User: The target is the Sm-like protein LSm8 from Sordariaceae: MSAGLVNSYLNKKVCIITVDGRTLVGTLISVDMSTNVFLQRAVERVIRSPDDDEPSAEIELGTHMIRGDTVCLVGLVDEPLDESIDWTKVKGATIGTTKH
The starting design is a 72-residue minibinder: SPPLFFVKAKSVDVDPDKKTATVETLNGVIVELRIDEDGRLVVRIPGRVVVFSEKVKKFVVDEDNTLYFLSN

Backbone model:
Amino acid sequence: MSAGLVNSYLNKKVCIITVDGRTLVGTLISVDMSTNVFLQRAVERVIRSPDDDEPSAEIELGTHMIRGDTVCLVGLVDEPLDESIDWTKVKGATIGTTKH
Amino acid sequence: SPPLFFVKAKSVDVDPDKKTATVETLNGVIVELRIDEDGRLVVRIPGRVVVFSEKVKKFVVDEDNTLYFLSN
């Protein structure tokens, strides 16, 4: 992994998909030598299928570490768009990171 | 500008004609990624599919098996 790529994401809101299917969103504050990711003000977004009557949820995690070997994908979040969405009403597979 | 997404992998198998990639993650999980006809990134993990709304033009793989998704 390039150190330059990691530096370009530092102090930005990121969305991380883990290999077991969790969606974690927070401010990237550090990445260590083993690619462990440290997020500030992290939430987990539990996005329900359209068939599920239970609403989706955001679970506040605070400062949270993600083991580097569990990270599937890291993406940059468009903060204004992301903040405009009520994630409890979102269902299905779509996780919005929209660039304008 | 930085890539929109990246995936760190043990191995990557790309099909540029189909705009797909199959990735083995560092812990051995097989993930299928594709850019759909609307330009959205679709990520297929065991038991889950994730779709991002951002428009992706292409992907590239570096020498360290990192797959990047680019807007241009």
Where do they meet?

Advisor: The binder's first strand pairs with the target's backbone at Val74 and Leu76, laying side chains against target Leu5, Tyr9 and Leu73. Other binder strands cover target Ile17, Val19 and Gly21. All structures and outcomes here are computed from modelled interfaces, not measured.

User: True or false: mutating the binder's valine 50 to isoleucine changes predicted binding very little.

Advisor: True. Both side chains rest against target Ile17, and the extra carbon finds no new partner. The starting design remains the running best.

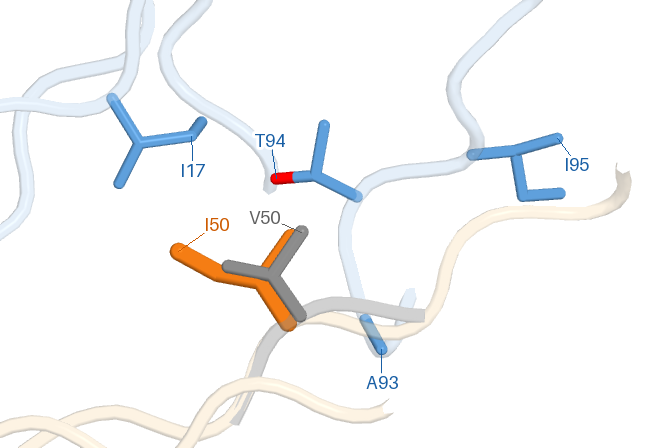
Valine 50 to isoleucine near target Ile17 and Ala93, with the old side chain gray, the new one orange and target residues blue. Each close-up shows one of several predicted models, with close polar atoms joined by dashes; the text counts only contacts that most of the models share.

User: Does phenylalanine 6 to isoleucine, with serine 53 to proline, give better affinity?

Advisor: Yes, better predicted affinity, and this mutant becomes the running best. Ile6 keeps the backbone hydrogen bond to target Val74 and the packing on Leu5 and Tyr9, while trading Val74 packing for Val6. Pro53 reaches target Leu81, where serine had no steady partner. Either hydrophobic contact could account for the gain.

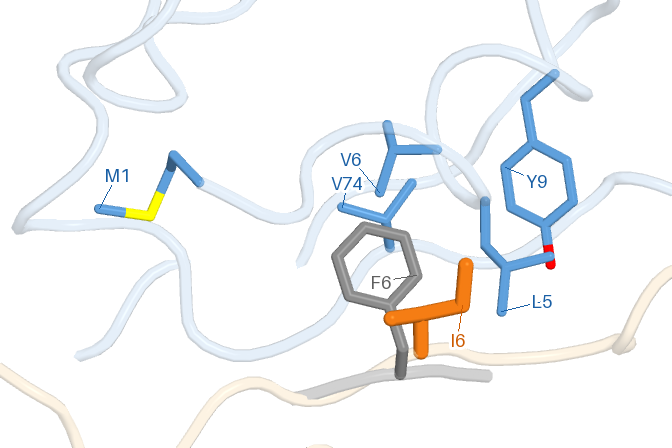
Phenylalanine 6 to isoleucine beside target Leu5, Val6, Tyr9 and Val74.

User: Is the effect of leucine 4 to proline, with arginine 48 to glutamate, positive, negative or null?

Advisor: Strongly negative in the prediction, with no reliable bound arrangement. Leu4 hydrogen-bonds through its backbone to target Tyr9 and Leu76, and proline lacks the amide hydrogen used in strand pairing. Glutamate cannot donate Arg48's hydrogen bond to the backbone of target Gly21. Either could be responsible.

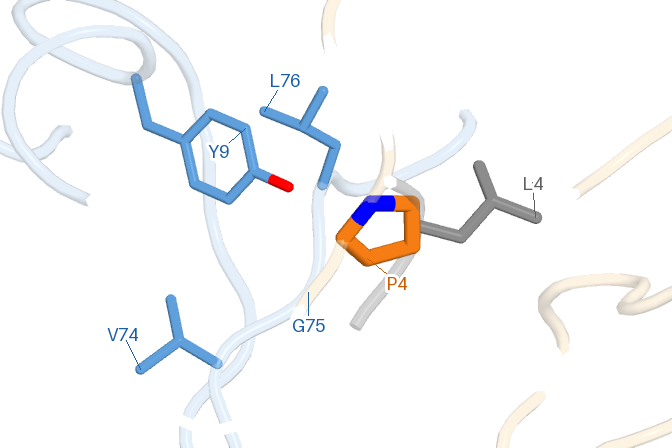
Leucine 4 to proline beside target Tyr9, Val74, Gly75 and Leu76.

User: Classify aspartate 38 to tryptophan, with valine 49 to methionine: enhancing, neutral or detrimental?

Advisor: Detrimental to predicted affinity. Position 38 has no steady target partner either way, and position 49 only grazes target Ala93. Binder Leu4 loses its hydrogen bond to target Tyr9, but the local contacts don't explain why.

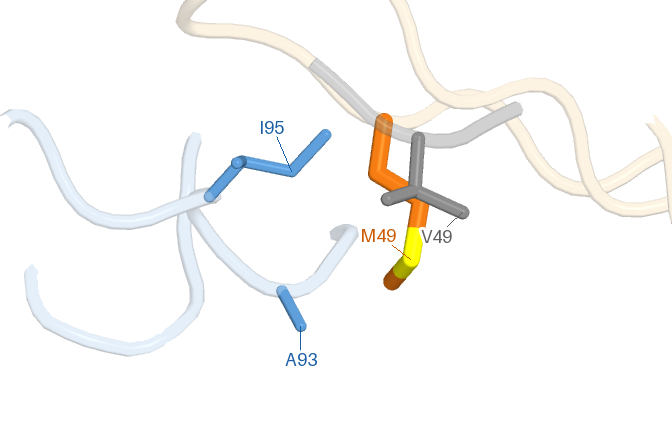
Valine 49 to methionine near target Ala93 and Ile95.

User: True or false: arginine 40 to glutamine, with isoleucine 45 to phenylalanine, costs the binder some binding.

Advisor: True, predicted binding is lost. Position 40 stays out of steady contact, while Phe45 presses on target Ile17, Val19, Gly21 and Cys72, which isoleucine only brushed. Binder Pro53 and Glu54 gain contacts too, so the added packing leaves the decline unexplained.

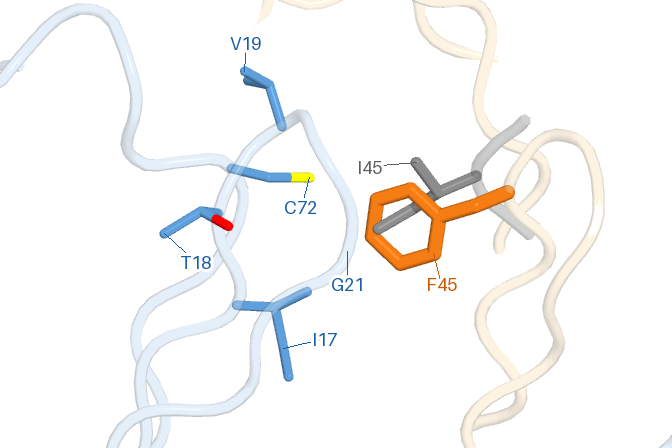
Isoleucine 45 to phenylalanine beside target Ile17, Val19, Gly21 and Cys72.

User: Explain what isoleucine 45 to asparagine, with arginine 48 to glutamate, does to binding.

Advisor: It severely impairs predicted binding, leaving no dependable placement. Asparagine puts a polar group beside target Ile17 and Val19, and the arginine that bonds to target Gly21 is gone again. Both Glu48 mutants fare badly, though neither isolates that mutation.

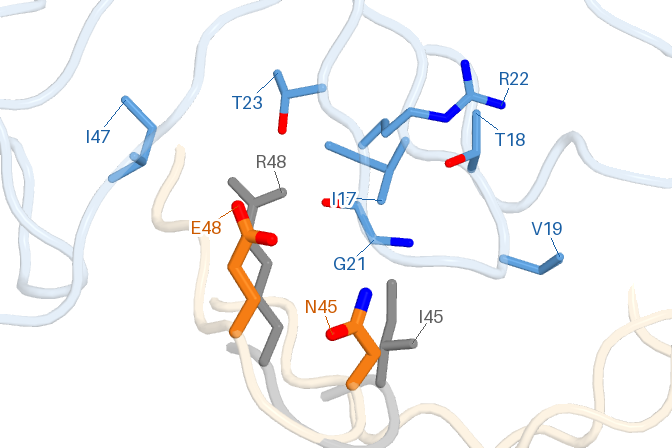
Isoleucine 45 to asparagine and arginine 48 to glutamate near target Ile17, Val19, Gly21 and Thr23.

User: True or false: proline 2 to arginine, with phenylalanine 52 to isoleucine, changes binding very little.

Advisor: False; modelled binding deteriorates sharply. Arg2 lies against target Tyr9 and Leu76, which proline only skimmed, but brings positive charge near target Lys12. Ile52 keeps target Ile17 and loses Leu73, and binder Glu54 approaches the like-charged target Asp78. Repulsion and lost packing may both contribute.

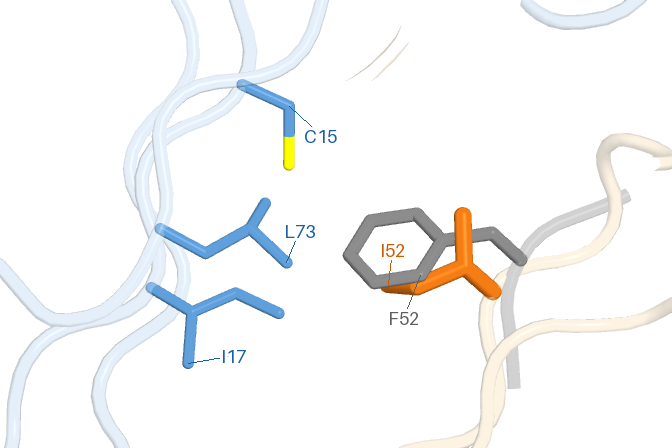
Phenylalanine 52 to isoleucine beside target Cys15, Ile17 and Leu73.

User: Does proline 3 to phenylalanine, with phenylalanine 52 to alanine, give better affinity than the running best?

Advisor: No, far poorer predicted affinity, and the complex becomes uncertain. Alanine is probably too short to cover target Ile17 and Leu73. Replacing the rigid Pro3 may also loosen the backbone that hydrogen-bonds to target Tyr9.

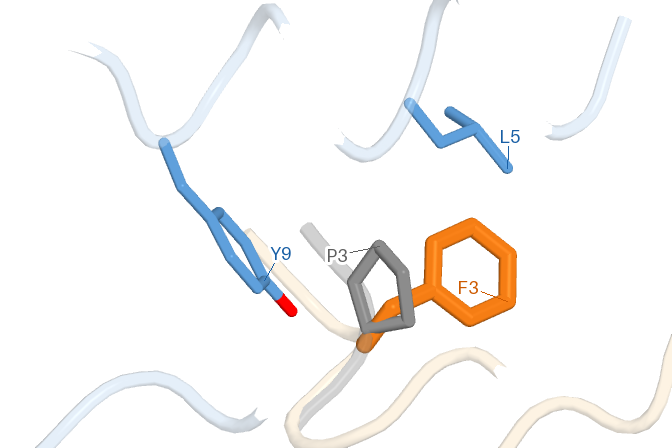
Proline 3 to phenylalanine beside target Leu5 and Tyr9.

User: Is phenylalanine 5 to valine, with asparagine 27 to serine, positive, negative or null for affinity?

Advisor: Heavily negative as computed, with no trustworthy binding position. Phe5 covers target Leu73 and Gly75, where glycine leaves room for a ring. Asn27 hydrogen-bonds to the backbone of target Asp69. Both replacements are shorter and may fall short of these partners.

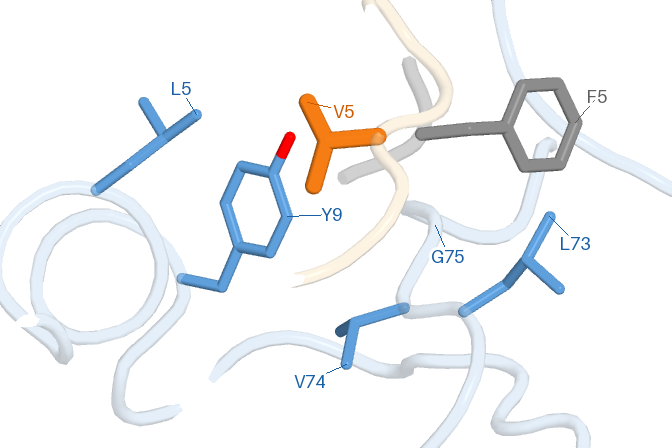
Phenylalanine 5 to valine beside target Leu73, Val74 and Gly75.

User: How would you classify aspartate 38 to tryptophan, with valine 50 to glutamate?

Advisor: Highly detrimental in the model, which cannot place the binder with confidence. Asp38 has no steady target contact, whereas Val50 sits on target Ile17. Burying a charge there is plausibly costly, although Trp38 also appeared in an earlier mutant that lost ground.

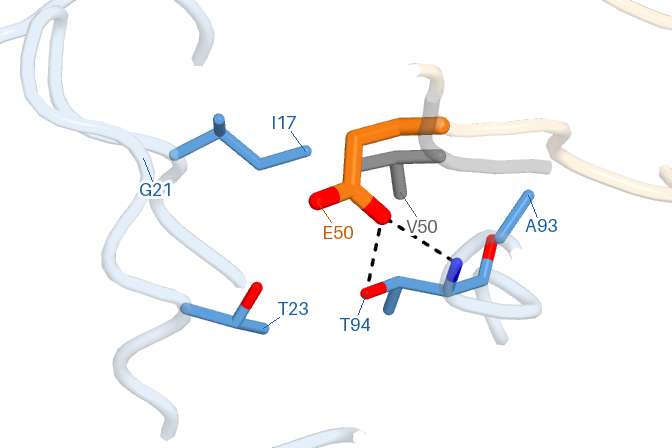
Valine 50 to glutamate near target Ile17, Gly21 and Thr23.

User: True or false: proline 3 to tyrosine, with leucine 4 to tyrosine, sacrifices binding.

Advisor: True, predicted binding falls steeply and no convincing complex forms. The original residues use their backbones to hold target Tyr9 and, for Leu4, Leu76. Two bulky rings may disturb that alignment.

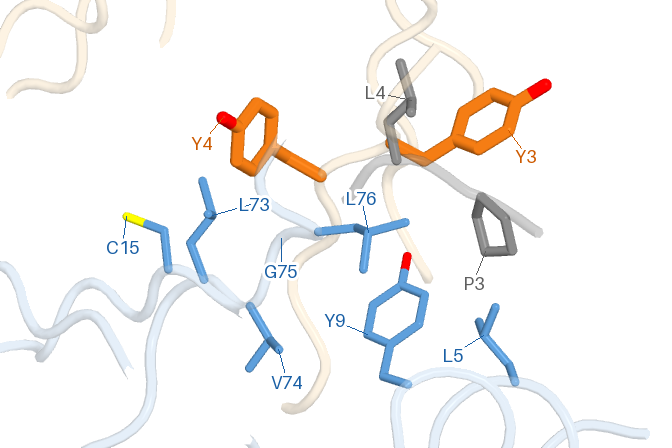
Proline 3 and leucine 4, each to tyrosine, near target Leu5, Tyr9 and Leu76.

User: What does phenylalanine 5 to glutamine, with isoleucine 6 to valine, do to binding?

Advisor: It greatly impairs computed binding, and the docking is unresolved. Glutamine replaces the ring over target Leu73 and Gly75 with a polar side chain, while valine offers less surface to target Leu5, Val6 and Tyr9. Both probably weaken hydrophobic packing.

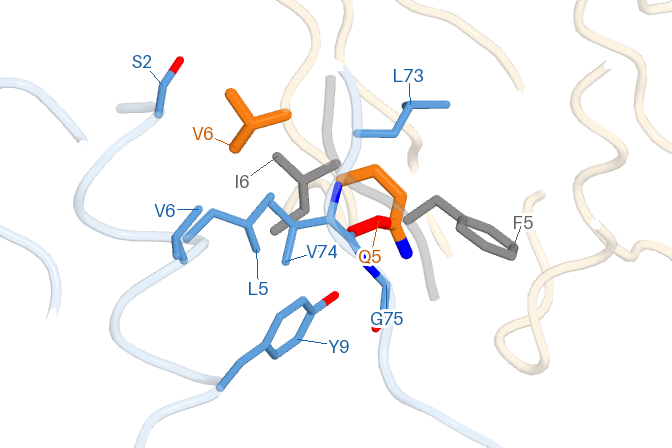
Phenylalanine 5 to glutamine and isoleucine 6 to valine near target Leu5, Tyr9, Leu73 and Gly75.

User: True or false: leucine 4 to proline, with valine 7 to threonine, makes little difference.

Advisor: False; predicted binding deteriorates badly and the binder shifts. Pro4 loses the hydrogen bonds to target Tyr9 and Leu76, and Thr7 meets target Met1 and Val71 instead of Leu73. Binder Phe5 moves from target Leu73 and Gly75 to Leu5 and Val6. This suggests disrupted strand pairing, though threonine may share the blame.

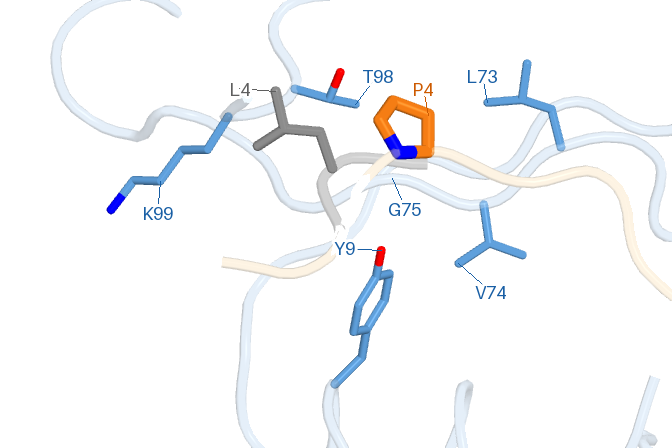
Leucine 4 to proline near target Tyr9, Leu73, Val74 and Gly75.

User: Does proline 3 to phenylalanine, with leucine 33 to tyrosine, improve affinity?

Advisor: No, expected affinity is much poorer, with no settled bound position. Leu33 only brushes target Leu73, and tyrosine might crowd that spot. Pro3, which bonds to target Tyr9, has now given way to an aromatic residue in several poor mutants, always alongside another mutation.

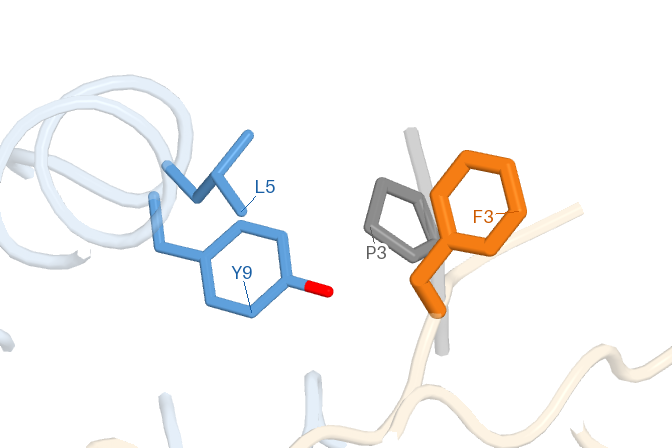
Proline 3 to phenylalanine next to target Leu5 and Tyr9.

User: Is the effect of phenylalanine 52 to leucine positive, negative or null?

Advisor: Positive for predicted affinity, making this the running best. Leu52 gives up target Ile17, keeps Leu73 and meets His100, while binder Pro53 gains target Ile85. Ile52 kept Ile17 but lost Leu73, so reaching Leu73 may matter more, although that mutant also carried Arg2.

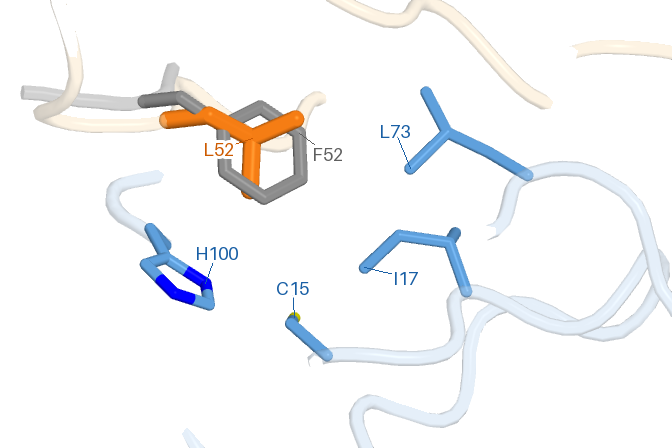
Phenylalanine 52 to leucine beside target Ile17, Leu73 and His100.

User: Classify proline 2 to leucine, with lysine 8 to proline: enhancing, neutral or detrimental?

Advisor: Enhancing, by prediction, and both mutations join the running best. Leu2 nestles against target Lys12 and Leu76 without arginine's charge. Pro8 contacts target Ser2 and Val71, whereas lysine just grazed Cys72, and binder Pro3 gains target Leu5. Better packing at either end of the strand could explain the gain.

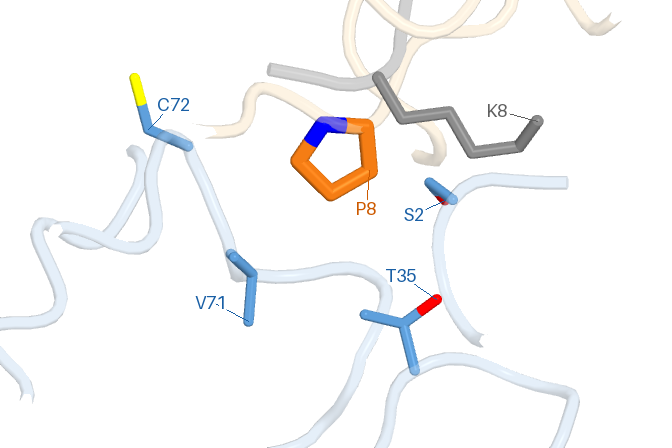
Lysine 8 to proline beside target Ser2, Val71 and Cys72.

User: Which design is best overall?

Advisor: That mutant, which carries Leu2, Ile6, Pro8, Leu52 and Pro53. Its modelled interface is confident, and it is predicted to bind far better than the start: SLPLFIVPAKSVDVDPDKKTATVETLNGVIVELRIDEDGRLVVRIPGRVVVLPEKVKKFVVDEDNTLYFLSN

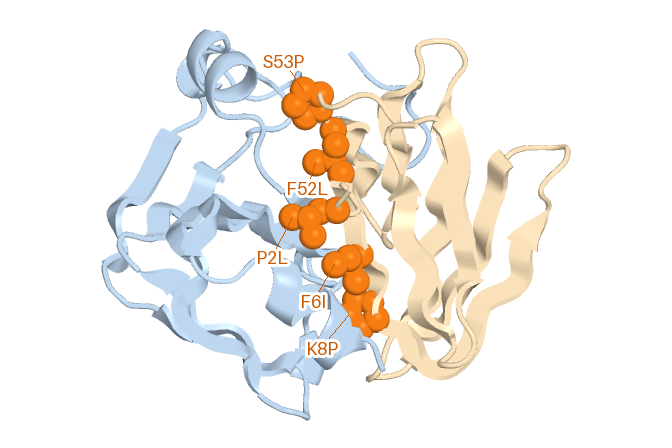
The final complex, with the target pale blue, the binder pale orange and side chains that differ from the start as orange spheres.

User: What does this target want from a binder?

Advisor: The predictions favor an intact paired strand, with binder Leu4 and Ile6 bonding to the backbone of target Leu76 and Val74, and Pro3 bonding to target Tyr9. Along it, they favor hydrophobic side chains: Leu2 on target Leu76, Phe5 over Leu73 and Gly75, Ile6 against Leu5 and Tyr9, Val7 on Leu73 and Pro8 by Val71.

Elsewhere, they favor valine or isoleucine at 50 on target Ile17, leucine at 52 on Leu73, and proline at 53 near Leu81 and Ile85. Binder Asn27 and Arg48 supply hydrogen bonds to the backbone of target Asp69 and Gly21.

They disfavor proline at 4, aromatics at 3, smaller or polar residues at 5, phenylalanine or asparagine at 45, glutamate at 48 or 50, and positive charge near target Lys12. These cautions come from paired mutations, so each is an inference.